Refining a minibinder against RecX

The target is the regulatory protein RecX from Nitrospinaceae, or possibly one domain of it. The site is a helix bearing tyrosines and arginines, the loop that follows it, and a neighbouring patch. The binder is a 63-residue minibinder that meets it mainly through two helices. All structures and binding effects here are computed, and none is measured.

Target sequence: MWIWGMRVNPLNPKAKNPPRPRPPDRPAMPPEEEVQQARSLAYRYLSYRDRSERETADHLRKKGLDEVVVQETLRYLKEANYLDDRRFAEHWARTRAENKQFGKYRLRQELVGKGLTQDLIDETLDALFDTVREIDLARACVEKKLRSMQDLDPDKKKRRLTGLLQRKGFSSHIIYQVLD

Starting binder: MIPLIEMTREERQYHLALMVLLDLNGLTLSQAGQLTEAQRAEFRRILAEIEEEYKEMPKQEED

Predicted starting complex, target first:
Amino acid sequence: MWIWGMRVNPLNPKAKNPPRPRPPDRPAMPPEEEVQQARSLAYRYLSYRDRSERETADHLRKKGLDEVVVQETLRYLKEANYLDDRRFAEHWARTRAENKQFGKYRLRQELVGKGLTQDLIDETLDALFDTVREIDLARACVEKKLRSMQDLDPDKKKRRLTGLLQRKGFSSHIIYQVLD
Amino acid sequence: MIPLIEMTREERQYHLALMVLLDLNGLTLSQAGQLTEAQRAEFRRILAEIEEEYKEMPKQEED
């Protein structure tokens, strides 16, 4: 019986995957089983969400795979478009800004943690904040938090909102504008 | 190929479970329509493992 739960038309074979690399001439050559294991582990890791190249590399290393095999697997995944750091950065930053109301400093910290280059991070955040105003994210954050706050005196509210916006990665300038 | 980011979570898991199966069996994508019953059972097991691992994943990672 065919596997029918899949929408295969967009996934179908006109877009051929590249051939698997063969690792010739290496001392203590990684067996085909290690290459196969690396791809399997990478596919499972990618099945949960899009990943950066660095995240994927670290995952494979943690599983004890040889560095030559890790690097060849990353090359294959990039050629097959399963990994793309530019795509990852754009989607991660926008999703985190929209869903968590993170400011620029927090988004930068997260992207650094994903192993992206400084040039790509700068490009990504510049592009995001050309289309989204950072102060509007901070205002959305405050509006959302105020719905769940008990009746607190104004000074306690301001202190708690300041702390929240600081943790969300907004600058002092933005925080003053939103809470003034 | 359709980028993974454009798939739903279920489509993504299904697609990548299939890639695991094909790779383990030395098959190409064109052979996915001709799986043996043993291979289909293997596929269902792989997919179930992926789905269970997702349920056990800490949601705080996405926070």

Each step makes one swap in the incumbent, the best design so far, and is judged against it.

Step 1 swaps L to M at position 16, where the binder's first helix rests against target Y43, L46, S47 and Y82. Does this give better affinity than the starting design has?

Prediction: Yes, far better, and M16 joins the incumbent. It touches the same residues, but the pose shifts: binder H15 settles against target Y82, while binder L24 loses its backbone hydrogen bond to target Q36. Unbranched, flexible methionine may fit between the tyrosines better than leucine.

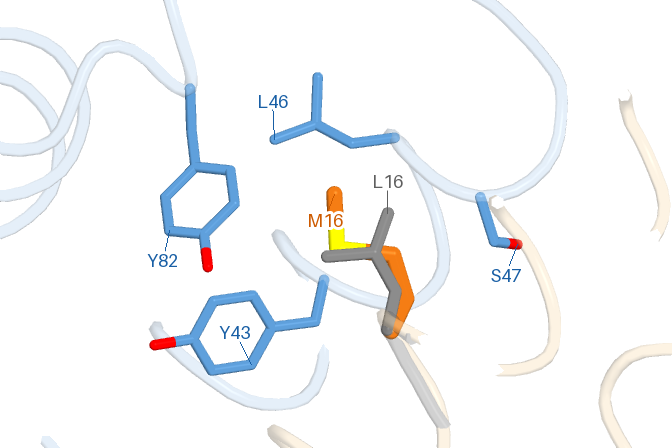
L to M at position 16 beside target Y43, L46, S47 and Y82, with the old side chain gray, the new one orange and target residues blue. Throughout, dashed lines are the polar contacts of just the one model drawn; the description keeps to bonds found in a majority of the models.

Step 2 swaps V to R at position 20, a first-helix residue lying against target S40 and Y43. Does this make the binder stickier?

Prediction: No, much less sticky, and the swap is dropped. No reliable pose emerges. A long, positive side chain probably suits neither this small space nor the nearby target R44.

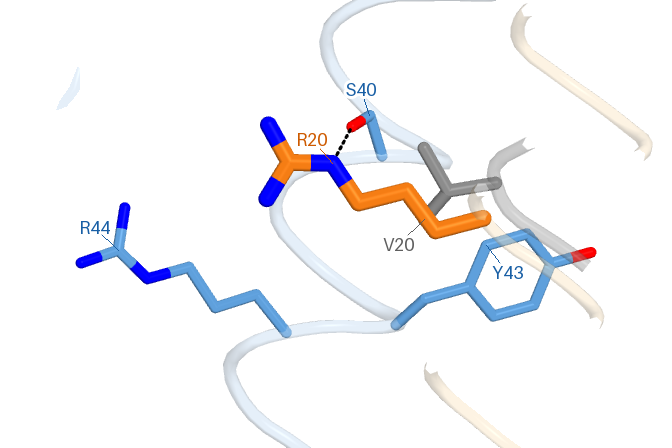
V to R at position 20, with target S40, Y43 and R44.

Step 3 swaps Q to M at position 13, in the first helix, touching target S47. Is binding up, down or flat?

Prediction: Flat, so Q13 stays. Methionine keeps the S47 contact and also reaches target Y48, without apparent benefit.

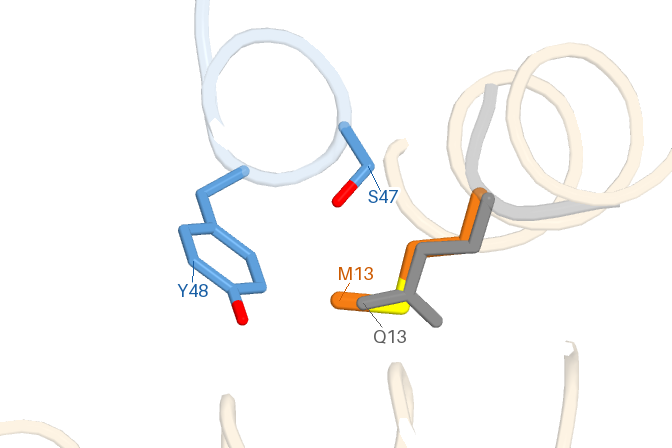
Q to M at position 13, with target S47 and Y48.

Step 4 swaps I to K at position 50, where the second helix leans on target R44. Is the variant likely to gain or lose affinity?

Prediction: Likely to lose a great deal, so I50 stays. The complex has no dependable pose. Isoleucine can cover the hydrocarbon part of an arginine, whereas lysine presumably brings a repelling charge.

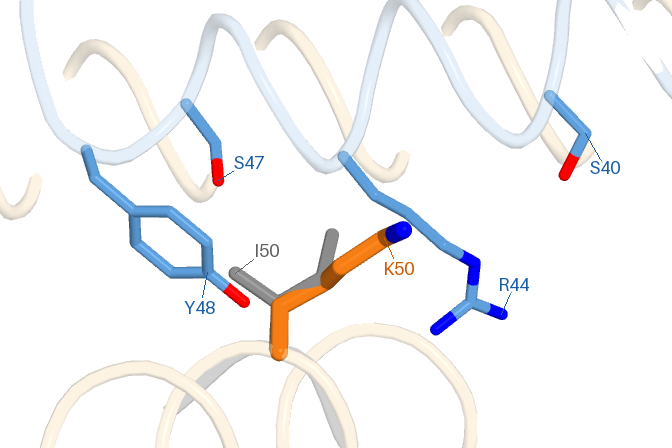
I to K at position 50, laid onto the earlier pose, with target S40, R44, S47 and Y48.

Step 5 swaps Y to S at position 54, a second-helix residue resting on target Y48. Would the binder hold on more firmly?

Prediction: Yes, more firmly, and S54 is carried forward. Serine only grazes Y48, and binder E53 loses its contacts with that tyrosine, but binder R9 now lies against it. Removing the bulky ring may make room for a better partner.

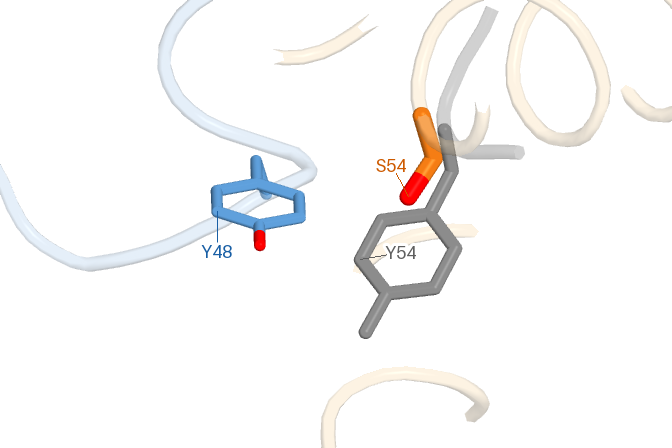
Y to S at position 54, with target Y48.

Step 6 swaps R to K at binder position 40, in the second helix, with no lasting target contact. Does this give better affinity than the incumbent has?

Prediction: No, about equal, so R40 stays. Lysine makes no lasting contact either, though binder S54 moves against target Y48. Keeping the same charge away from the interface plausibly changes little.

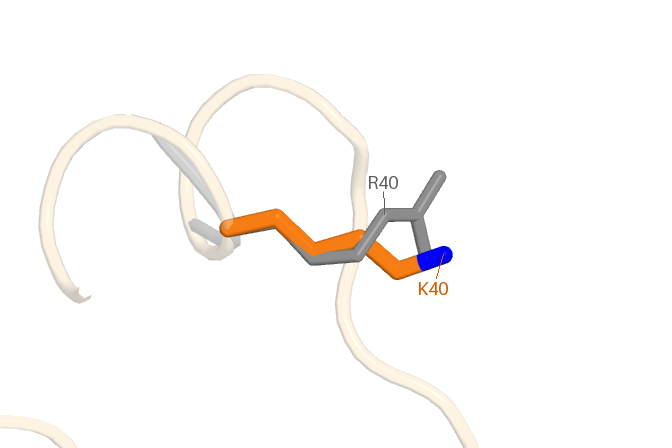
R to K at position 40, with no target residue close enough to draw.

Step 7 swaps L to Y at position 24, late in the first helix and against target Q36. Does this make the binder stickier?

Prediction: No, about equally sticky, and L24 remains. The pose shifts and tyrosine also lies against Q36, suggesting that this edge of the site has room for a ring but does not reward one.

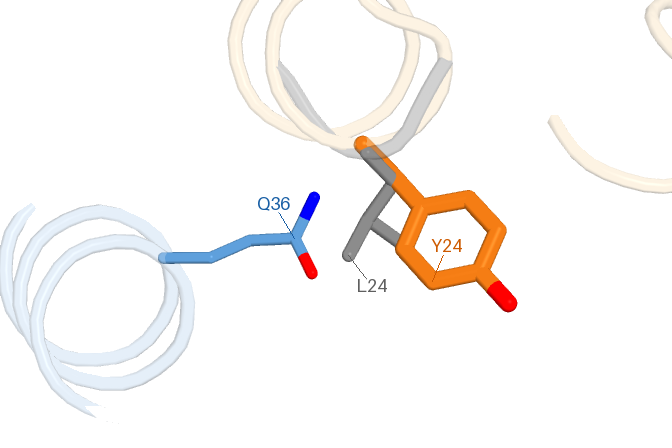
L to Y at position 24, the old binder laid onto the new pose, with target Q36.

Step 8 swaps E to R at binder position 49, a second-helix residue forming a salt bridge with target R44. Which way does binding go: up, down or flat?

Prediction: Down, so E49 stays. The new arginine sits close to R44, and replacing attraction with repulsion is the likely cause.

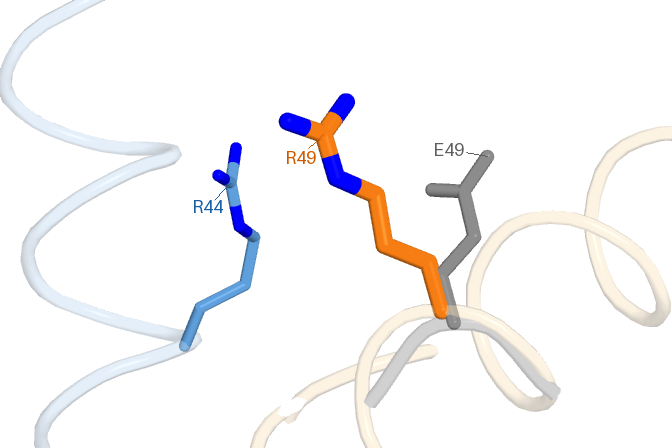
E to R at position 49, with target R44.

Step 9 swaps H to N at position 15, in the first helix, which both hydrogen-bonds to target Y82 and lies against it. Is affinity likely to rise or fall?

Prediction: Likely to fall sharply, so H15 stays. Asparagine makes no steady contact. Binder I5 also leaves target D50, and binder E61 approaches the like-charged target E55. A small amide apparently cannot supply the reach and flat surface of histidine's ring.

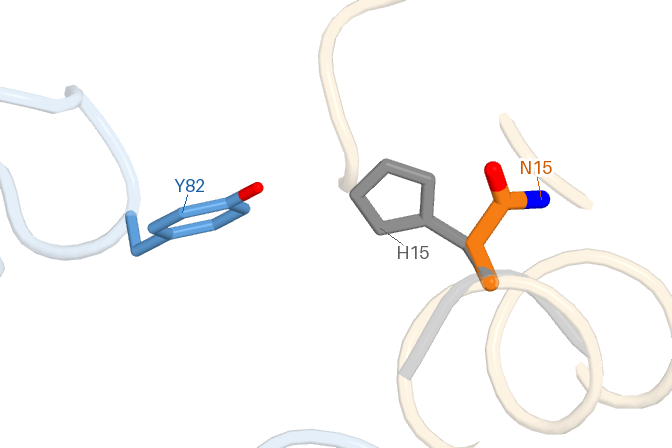
H to N at position 15, with target Y82.

Step 10 swaps L to I at position 24, the leucine touching target Q36. Would the binder grip more firmly?

Prediction: No, about as firmly, and the incumbent stands. The pose shifts, and a backbone hydrogen bond to Q36 replaces the side-chain contact. Together with step 7, this suggests a tolerant position.

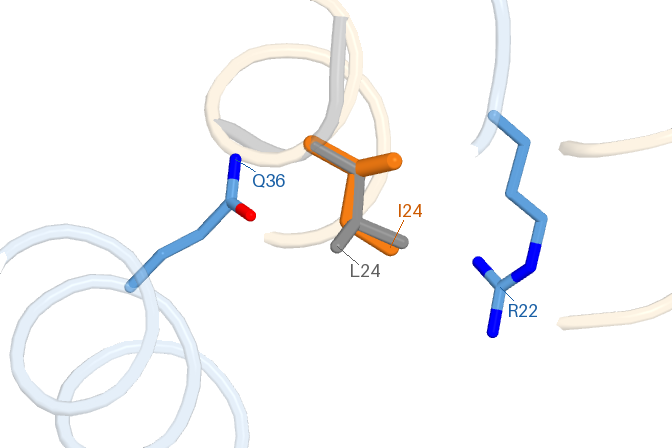
L to I at position 24, the old binder laid onto the new pose, with target R22 and Q36.

Step 11 swaps E to G at position 53, another second-helix residue salt-bridged to target R44. Does this improve on the incumbent's affinity?

Prediction: No, affinity is poorer, so E53 stays. Glycine loses the bridge and only brushes target Y48. Binder V20, I50 and S54 gain contacts, while binder I5 parts from target D50 and binder R9 from Y48. The missing charge probably matters, and glycine may also loosen the helix.

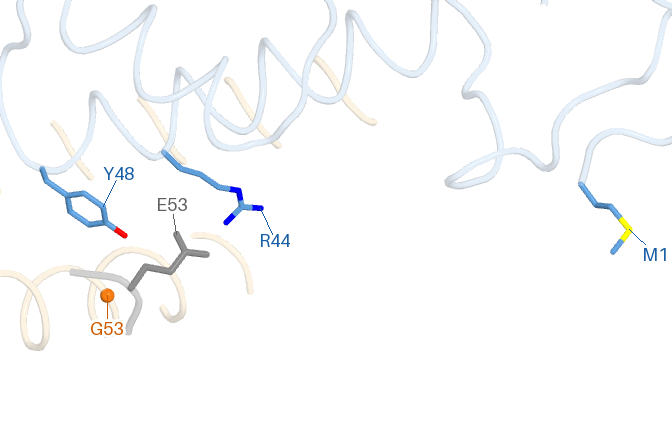
E to G at position 53, with target M1, R44 and Y48.

Step 12 swaps M to R at position 16, nestled among target Y43, L46, S47 and Y82. Is the binder stickier?

Prediction: No, much less sticky, and the swap is discarded. No trustworthy pose is found. Arginine is flexible too, but burying its charge in this largely nonpolar pocket is probably costly.

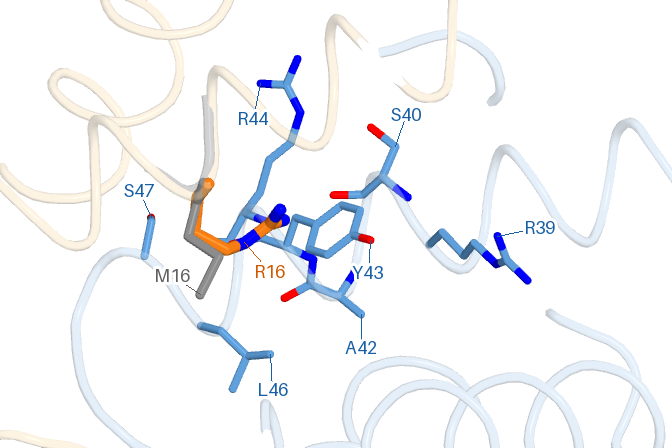
M to R at position 16, laid onto the earlier pose, with target R39, S40, A42, Y43, R44, L46 and S47.

Step 13 swaps M to L at position 16, returning the original residue to that pocket with binder S54 now present. Is binding up, down or flat?

Prediction: Far down, so M16 stays. Leucine touches the same residues, yet the pose shifts. Binder S54 meets target Y48, while binder R9 loses both its hold on that tyrosine and a hydrogen bond to its backbone. As in step 1, shape seems to matter more than which neighbours are touched.

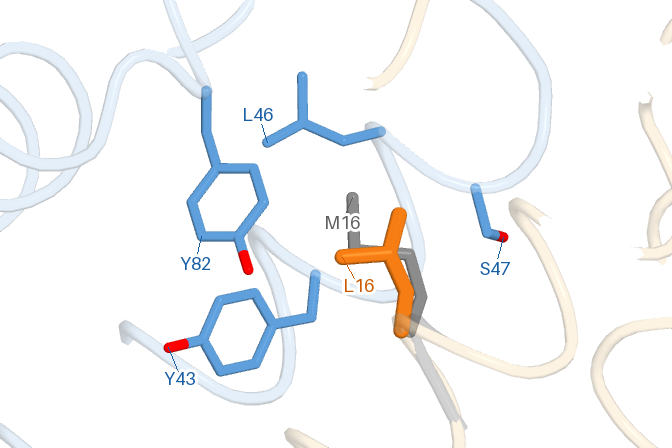
M to L at position 16, the old binder laid onto the new pose, with target Y43, L46, S47 and Y82.

Step 14 swaps I to Y at binder position 46, a second-helix residue that just grazes target R44. Is the variant likely to gain or lose affinity?

Prediction: Likely to lose heavily, so I46 stays. Tyrosine meets target W4 and the pose shifts, separating binder R9 from target Y48 and binder I50 from R44. The larger ring may push the binder out of its seat.

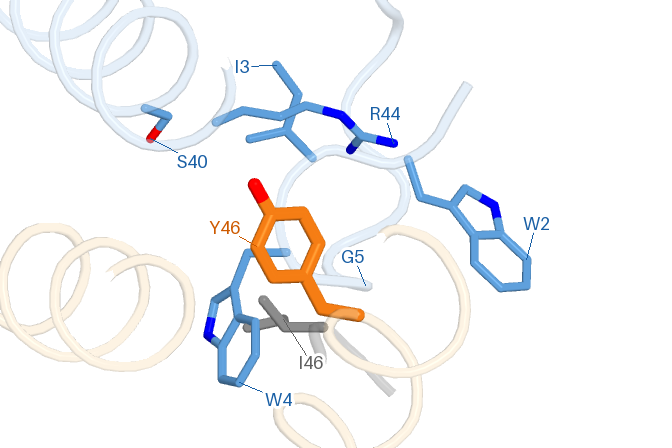
I to Y at position 46, with target W2, I3, W4, G5, S40 and R44.

Step 15 swaps V to W at position 20, the valine against target S40 and Y43. Would the binder hold on more firmly?

Prediction: No, far less firmly, so V20 stays. Tryptophan touches target Y43 and R44 in a different pose. Since uncharged tryptophan and charged arginine both fare badly here, size is the likely shared problem.

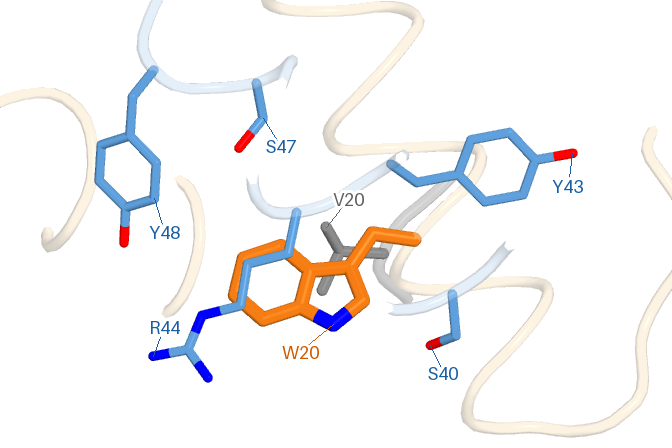
V to W at position 20, the old binder laid onto the new pose, with target S40, Y43, R44, S47 and Y48.

Step 16 swaps P to K at position 58, late in the second helix, with no steady target contact. Does this give better affinity than the incumbent has?

Prediction: Yes, better, and K58 is kept. The pose shifts, lysine lies against target Y48, and binder M57 reaches target Y45. Lysine's long chain suits an aromatic face, and removing proline may also help the helix, though this swap cannot separate the two effects.

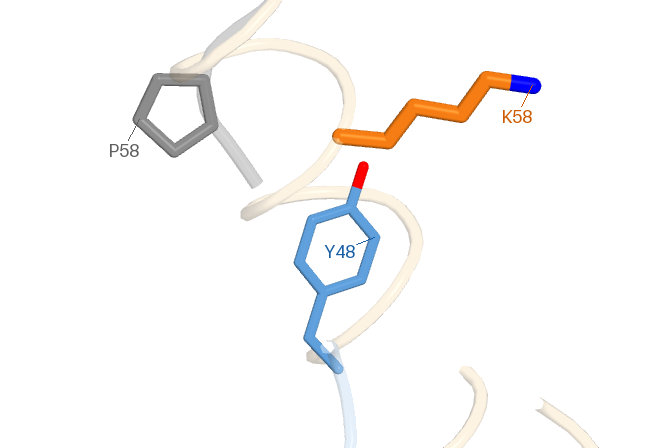
P to K at position 58, the old binder laid onto the new pose, with target Y48.

The best design overall carries M16, S54 and K58. It is predicted to bind far better than the start, with a confidently modelled interface.

Final binder: MIPLIEMTREERQYHMALMVLLDLNGLTLSQAGQLTEAQRAEFRRILAEIEEESKEMKKQEED

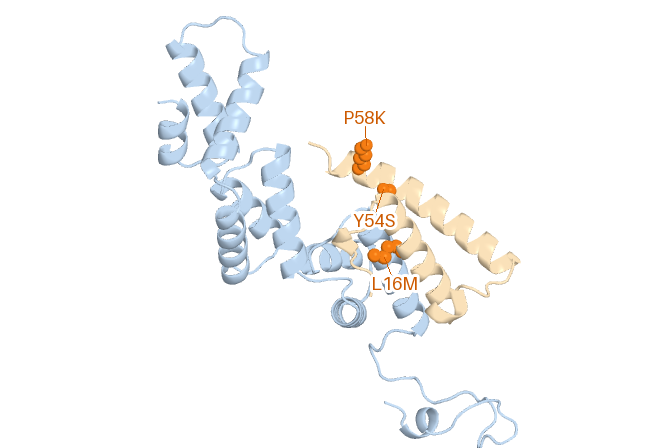
The final complex, target pale blue and binder pale orange, with side chains that differ from the start as orange spheres.

What does this target want from a binder? On the first helix, the predictions favor methionine at 16 for the pocket formed by target Y43, L46, S47 and Y82, histidine at 15 against Y82, and compact valine at 20. On the second, they favor surrounding target R44 with glutamates at 49 and 53 and nonpolar isoleucine at 50. Near target Y48, they favor small serine at 54 and lysine at 58, with binder R9 also holding that tyrosine, although R9 itself is never varied.

Binder positions 13, 24 and 40 tolerate the swaps tried. The predictions argue against positive charge at 16, 49 or 50, bulky side chains at 20 or 46, leucine at 16, asparagine at 15 and glycine at 53.